Interviewer: The target is an SGNH hydrolase-type esterase domain-containing protein from Lactobacillaceae: MDFTNKTVVTLGDSVTRGFDGTVNLRYNYPQYLAKYYNCRVSNNGINGATIYETLEKEIEKIKDKKYDIIVLMIGTNDYGHLDVPLVRVISKLTRLVRKLISEHHEAKIYAVLPLTRFDEDKNAANMIRYSDYTFNQLLDGLTEVYSAFQIPFIDWREYHSEFITDFNYKDMYQDQHVHPNAYTYRKLAFYIGDFIKNN

The starting nanobody is: QLQLVESGGGLVQAGGSMRLSCAASGSIGLYLMGWHRQAPGKQRELVAAILLSVTGYDDSVKGRFTISRDNTKNTVYLQMNSLKVEDTAVYYCARARDYFEDSFAYWGQGTQVTVSS

Predicted structure:
Amino acid sequence: MDFTNKTVVTLGDSVTRGFDGTVNLRYNYPQYLAKYYNCRVSNNGINGATIYETLEKEIEKIKDKKYDIIVLMIGTNDYGHLDVPLVRVISKLTRLVRKLISEHHEAKIYAVLPLTRFDEDKNAANMIRYSDYTFNQLLDGLTEVYSAFQIPFIDWREYHSEFITDFNYKDMYQDQHVHPNAYTYRKLAFYIGDFIKNN
Amino acid sequence: QLQLVESGGGLVQAGGSMRLSCAASGSIGLYLMGWHRQAPGKQRELVAAILLSVTGYDDSVKGRFTISRDNTKNTVYLQMNSLKVEDTAVYYCARARDYFEDSFAYWGQGTQVTVSS
């Protein structure tokens, strides 16, 4: 949809907030959306946020507000920090997405799967970290939830798979792990903005 | 009111297999469903859970038990293979509450599984 002059709220973690590993950048993907797509953005990203522990608080903060568009990008910290089984993370997301829809039935919701991540200089795709799942299994579970609610979503394994790769992540991530630099936040915003326009 | 009815329990020799069914009176589609068990003198424990295609298992049954679902029949299954005497318990089907808590709120009456040596 064309979203010029629309109100957009972005929910999620440090990648939504604009953290680069040391500071919260003023030039983050929600700010670039506002700049290049002429929308009004409320950035509600919280550093370290998880689906399981944090997303409910983000949803509560916007309960009585109206937005034209909601962008949800979250889940990497559930994988990276929590010993919570995947089935529980997915159950929590399912309930919170239902809550978000019911409280904002006039908003169009878009989801963005977590970016490709690297732990100990290895692609996390097939690695189990603290719980019972690989990063790809997290991504698969997220797609099933968003599909079940007919929420359009970006999956970086299929949508611009050249964005973050085994060959470029050290240049794209300020911390060579999970946190974009300013250049990468700008590209992220163009990819998200174009996805919103075309869905 | 949602009703959950378990079936398929009984007596089985160690090393054997058994399949439990849980018929729901309403939709199970987007709800976390689970199988719990309670052995004599023990607390009820989660054995397996499923939401959409995502499953989870207690370590004691991983590789031996498989949870599955059939949404057209509103039914959840527990396939139990390589059964051990310590799997002897009353098995309960459960559905999570439609809240933001990850807790089970709707329970069946249970079905006895007895594994003999």

Numbering each chain sequentially, where do they meet?

Designer: On a mostly helical surface. Nanobody L32 in CDR1 and L51 and V54 in CDR2 cover target L86, V87, I90 and S91. Nanobody L30 meets target F149, L52 and S53 sit at target E144, and CDR3 reaches target R88, R95 and R98. All structures and binding outcomes here are computer predictions, not measurements.

Interviewer: What does Y99->F do in CDR3?

Designer: Predicted affinity is essentially unchanged. Either ring only grazes target R95, so the hydroxyl seems to matter little. The start remains the working design.

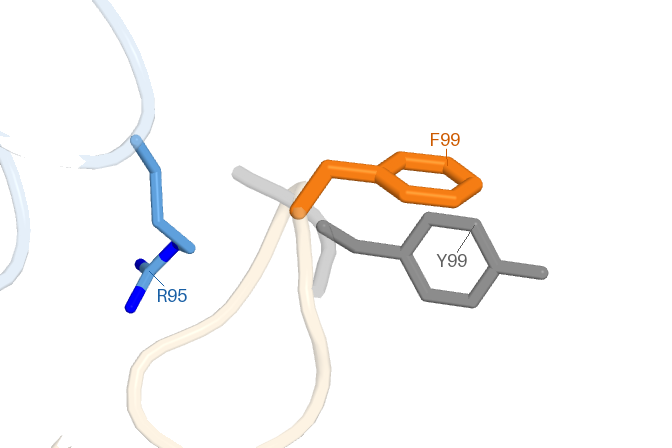
Y99->F near target R95, with the old side chain gray, the new one orange and target residues blue. These views use one predicted model apiece and draw its polar contacts as dashes; a bond that most other predictions lack is treated as absent in the text.

Interviewer: And G56->Y in CDR2?

Designer: The calculation strongly disfavors it. Glycine hardly reaches target V87, while tyrosine rests against both P85 and V87. That added contact doesn't explain the loss, and the replacement is set aside.

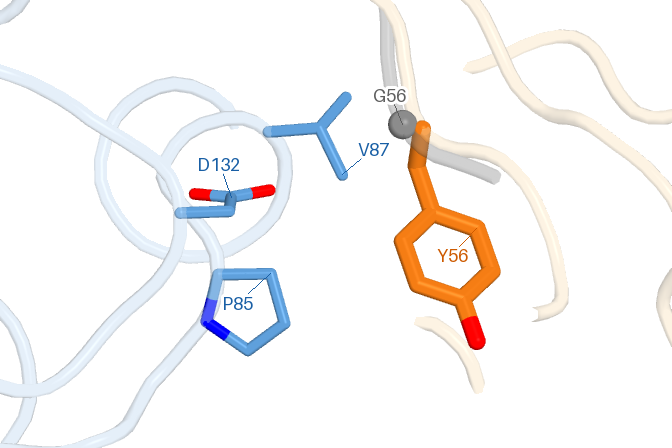
G56->Y with target P85, V87 and D132.

Interviewer: What about L32->D in CDR1?

Designer: Predicted affinity falls sharply. Leucine lies against target S91, whereas the aspartate design has no reliable placement. Burying a charge there may be costly.

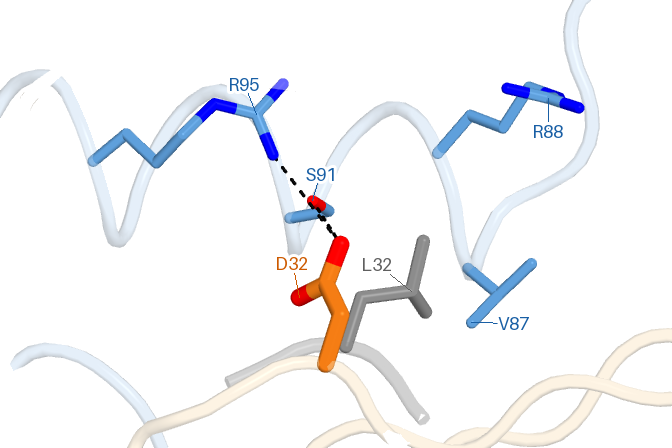
L32->D with target V87, R88, S91 and R95.

Interviewer: And a neutral replacement, L32->S?

Designer: It is predicted to destabilize the complex severely. Again no dependable binding arrangement emerges, so charge alone cannot account for both results. Losing leucine's hydrophobic bulk beside target S91 is the likelier common cause, and L32 stays.

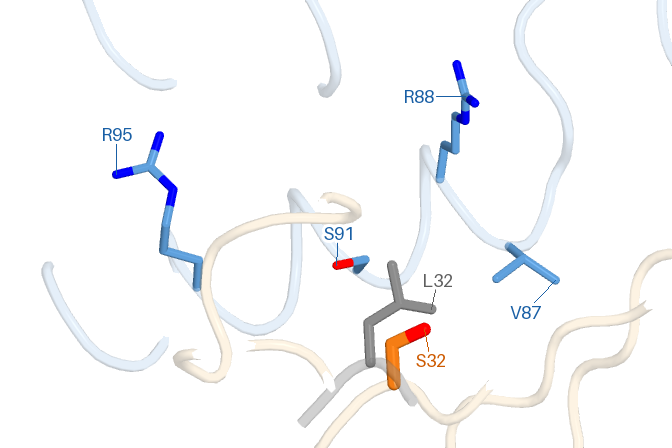
L32->S with target V87, R88, S91 and R95.

Interviewer: How does L51->T + V54->N + D102->Y fare?

Designer: It is expected to reduce affinity greatly. Originally, L51 contacts target I90 and S91, V54 covers target L86, V87 and I90, and D102 has a backbone hydrogen bond with target R88. The new design cannot be placed with confidence and is dropped. Polar side chains probably suit that hydrophobic patch poorly, but no single replacement can be blamed.

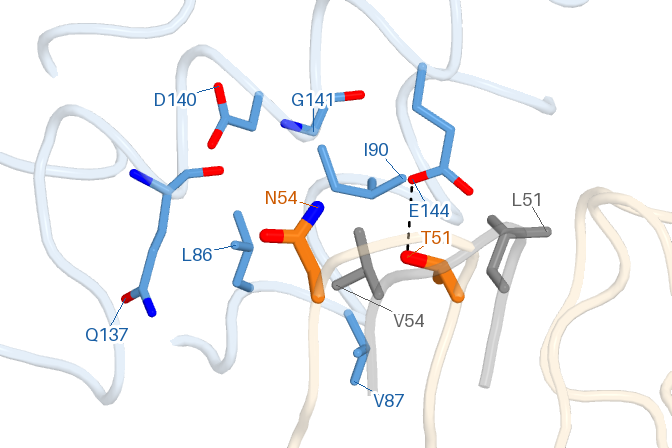
L51->T + V54->N amid target residues including L86, V87, I90 and E144.

Interviewer: What happens with D102->P?

Designer: Predicted affinity drops steeply, so aspartate stays. The backbone hydrogen bond with target R88 gives way to a glancing contact. Proline lacks an amide hydrogen and restricts the backbone, either of which could disturb this part of CDR3.

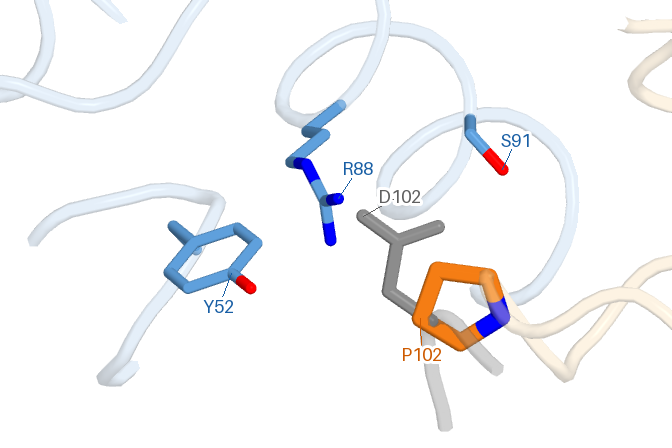
D102->P with target Y52, R88 and S91.

Interviewer: And F100->H, in the same loop?

Designer: The calculation favors it, and it enters the working design. Histidine, like phenylalanine, only brushes target R95, but neighboring nanobody E101 gains a salt bridge to that arginine. The benefit may therefore be indirect, through how the loop settles.

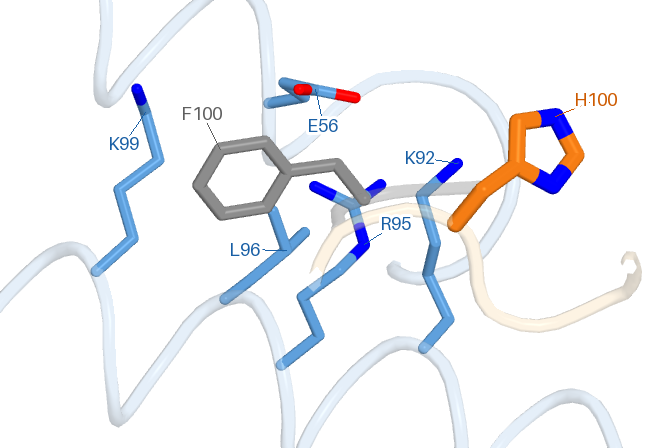
F100->H with target residues including E56, K92 and R95.

Interviewer: What comes of L32->F + S53->Y + D102->S?

Designer: The combination is predicted to destabilize the complex greatly and is not kept. In the working design, L32 meets target S91, S53 hydrogen-bonds to target E144, and D102 now has a hydrogen bond to target Y52 and a salt bridge to target R88. The new design yields no trustworthy arrangement. Crowding by the rings or loss of polar bonds could be responsible, but their effects cannot be separated.

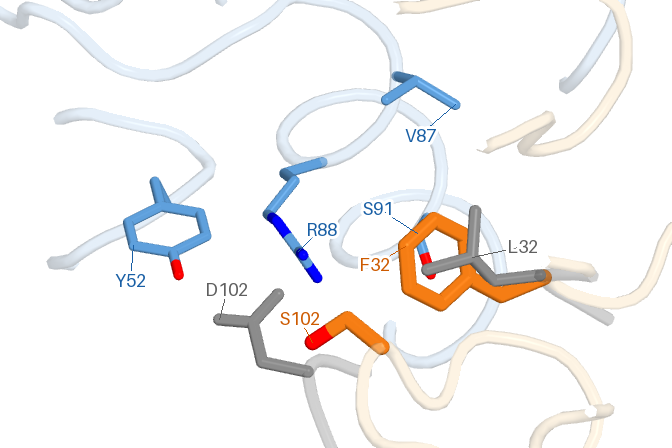
L32->F + D102->S laid onto the earlier design's pose, with target Y52, V87, R88 and S91.

Interviewer: How about L52->F in the nanobody's CDR2?

Designer: Predicted affinity holds about level, so leucine stays. Phenylalanine keeps leucine's contacts with target E144 and V145 and adds I90 and A148, while nanobody D98 gains a backbone hydrogen bond with target R98. There appears to be room for a ring, but no clear reward.

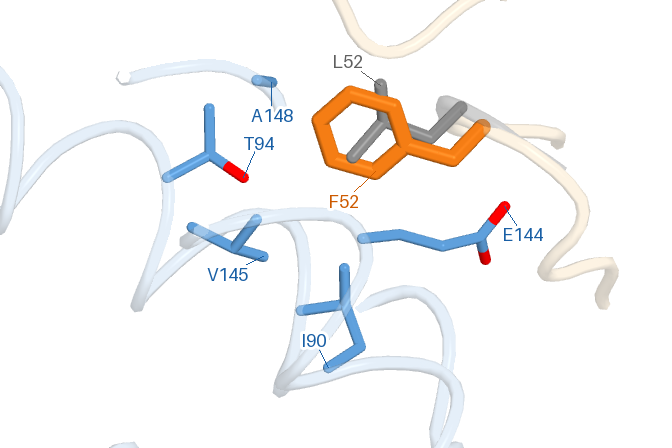
L52->F with target I90, T94, E144, V145 and A148.

Interviewer: And L30->Q in CDR1?

Designer: It is heavily disfavored by the calculation. Leucine leans on target F149 and, in the working design, has a backbone hydrogen bond with target R98. With glutamine, the nanobody's position becomes uncertain. A polar amide is presumably a poor partner for that aromatic ring, and L30 is retained.

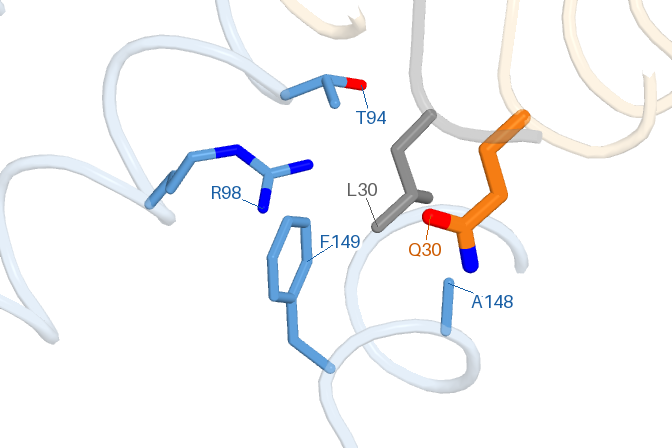
L30->Q with target T94, R98, A148 and F149.

Interviewer: What does L51->I do?

Designer: It is predicted to stabilize the complex and is carried forward. Isoleucine preserves the contacts with target I90 and S91 and also reaches T94. Elsewhere, nanobody E101 gains a backbone hydrogen bond with target S91. Branching closer to the backbone may fit this helix better while keeping the position hydrophobic.

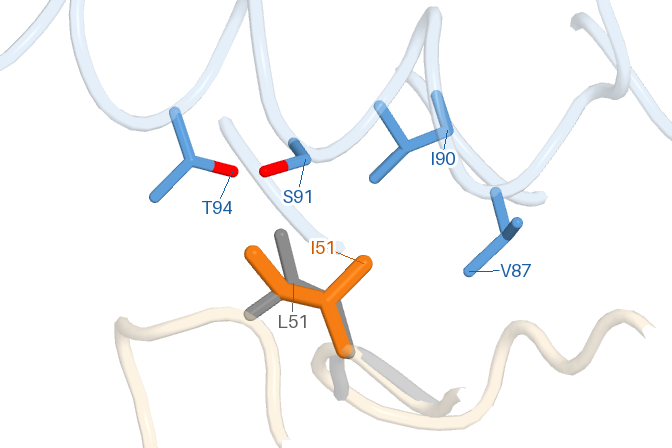
L51->I with target V87, I90, S91 and T94.

Interviewer: What about G56->Y + E101->D + D102->E?

Designer: Predicted affinity rises, and all three join the working design. Previously, E101 lay against target S91, K92 and R95, with salt bridges to the latter two. The shorter D101 only skims R95, and E102 takes over that packing and those bridges. Position 102 also trades a hydrogen bond to target Y52 and packing against target R88 for a backbone hydrogen bond with R88. Glutamate's extra reach may allow the handover.

Y56 covers target P85 and V87, where glycine made little contact. Nanobody L32 gains target V87 and R88, and I51 gains target V87, while Y31 loses its packing against target R98 and V54 loses target I90. Since G56->Y alone was strongly disfavored in the starting design, its effect may depend on context, and no single replacement earns the credit.

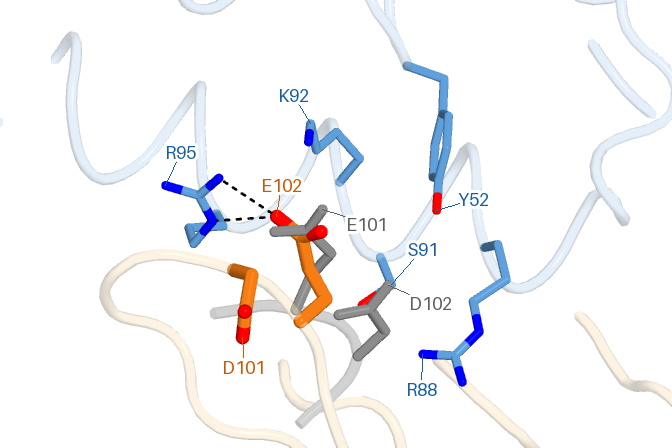
E101->D + D102->E with target Y52, R88, S91, K92 and R95.

Interviewer: How does L52->V compare?

Designer: It is expected to reduce affinity, so leucine remains. Valine still touches target E144 but loses V145, probably because it is too short. Nanobody E102 also loses its salt bridge to target K92, although Y31 regains target R98.

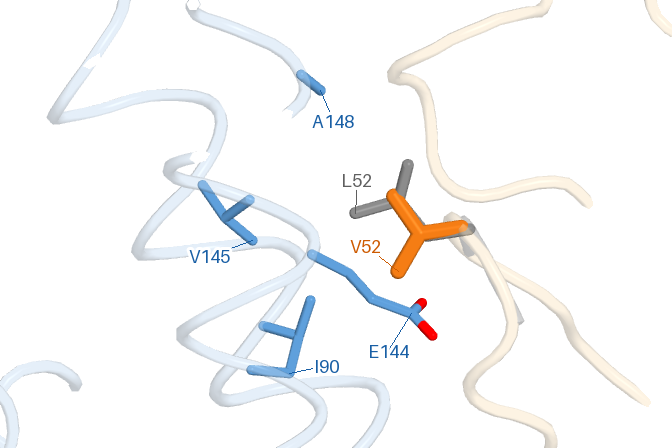
L52->V with target I90, E144, V145 and A148.

Interviewer: And Y31->V in CDR1?

Designer: The calculation shows no real preference, and the working design stands. Tyrosine makes only marginal contact with target R98, and valine has no consistent target partner. Nanobody D98 loses its salt bridge to target R98, suggesting that neither this bridge nor the ring is essential.

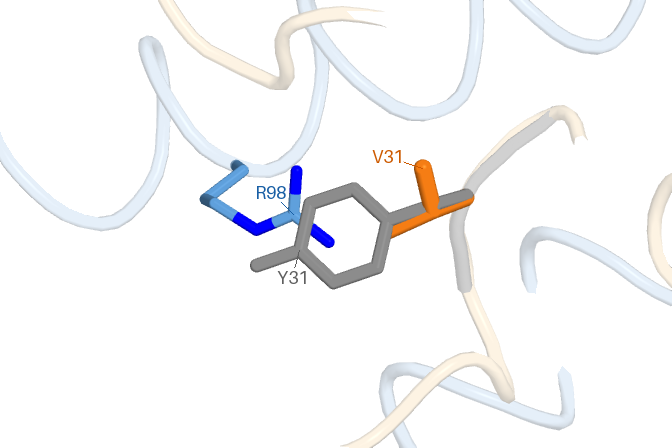
Y31->V near target R98.

Interviewer: What about V54->I?

Designer: Predicted affinity scarcely moves, and valine is kept. Isoleucine retains target L86 and V87 and extends to I90 and G141. Valine apparently already supplies the packing that matters here.

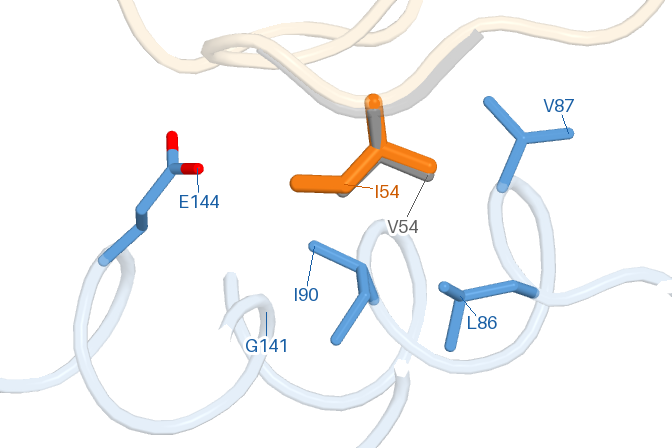
V54->I with target L86, V87, I90, G141 and E144.

Interviewer: Which design comes out best overall?

Designer: The one carrying L51->I + G56->Y + F100->H + E101->D + D102->E. It is expected to enhance affinity greatly over the start, and its interface is modelled with confidence: QLQLVESGGGLVQAGGSMRLSCAASGSIGLYLMGWHRQAPGKQRELVAAIILSVTYYDDSVKGRFTISRDNTKNTVYLQMNSLKVEDTAVYYCARARDYHDESFAYWGQGTQVTVSS

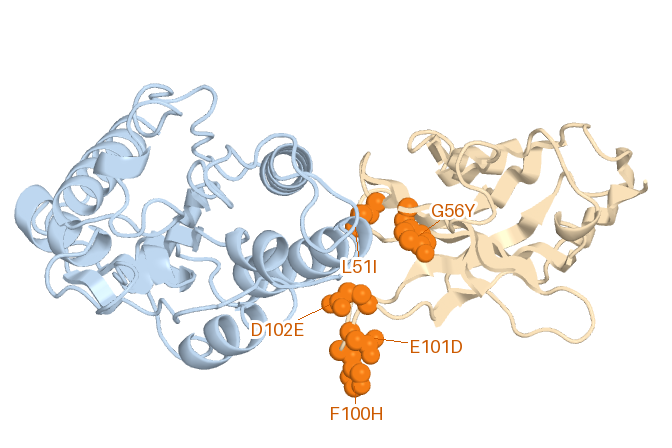
The whole final complex, with the target pale blue, the nanobody pale orange and side chains that differ from the start as orange spheres.

Interviewer: So what does this target want from a binder?

Designer: The predictions favor hydrophobic side chains in CDR1 and CDR2: leucine at 30 against target F149, and leucine at 32, isoleucine at 51 and valine or isoleucine at 54 along the target helix from L86 to T94. Nanobody position 52 does best with enough reach for target V145, as leucine or phenylalanine provides. Nanobody S53 hydrogen-bonds to target E144, though its contribution is never isolated.

In CDR3, they favor histidine at 100 and an acidic side chain that reaches target K92 and R95, supplied in the best design by E102 in combination with D101 and Y56. They disfavor polar replacements at 30 and 32, valine at 52, proline at 102 and tyrosine at 56 on its own. Extra contacts alone do not reliably raise predicted affinity.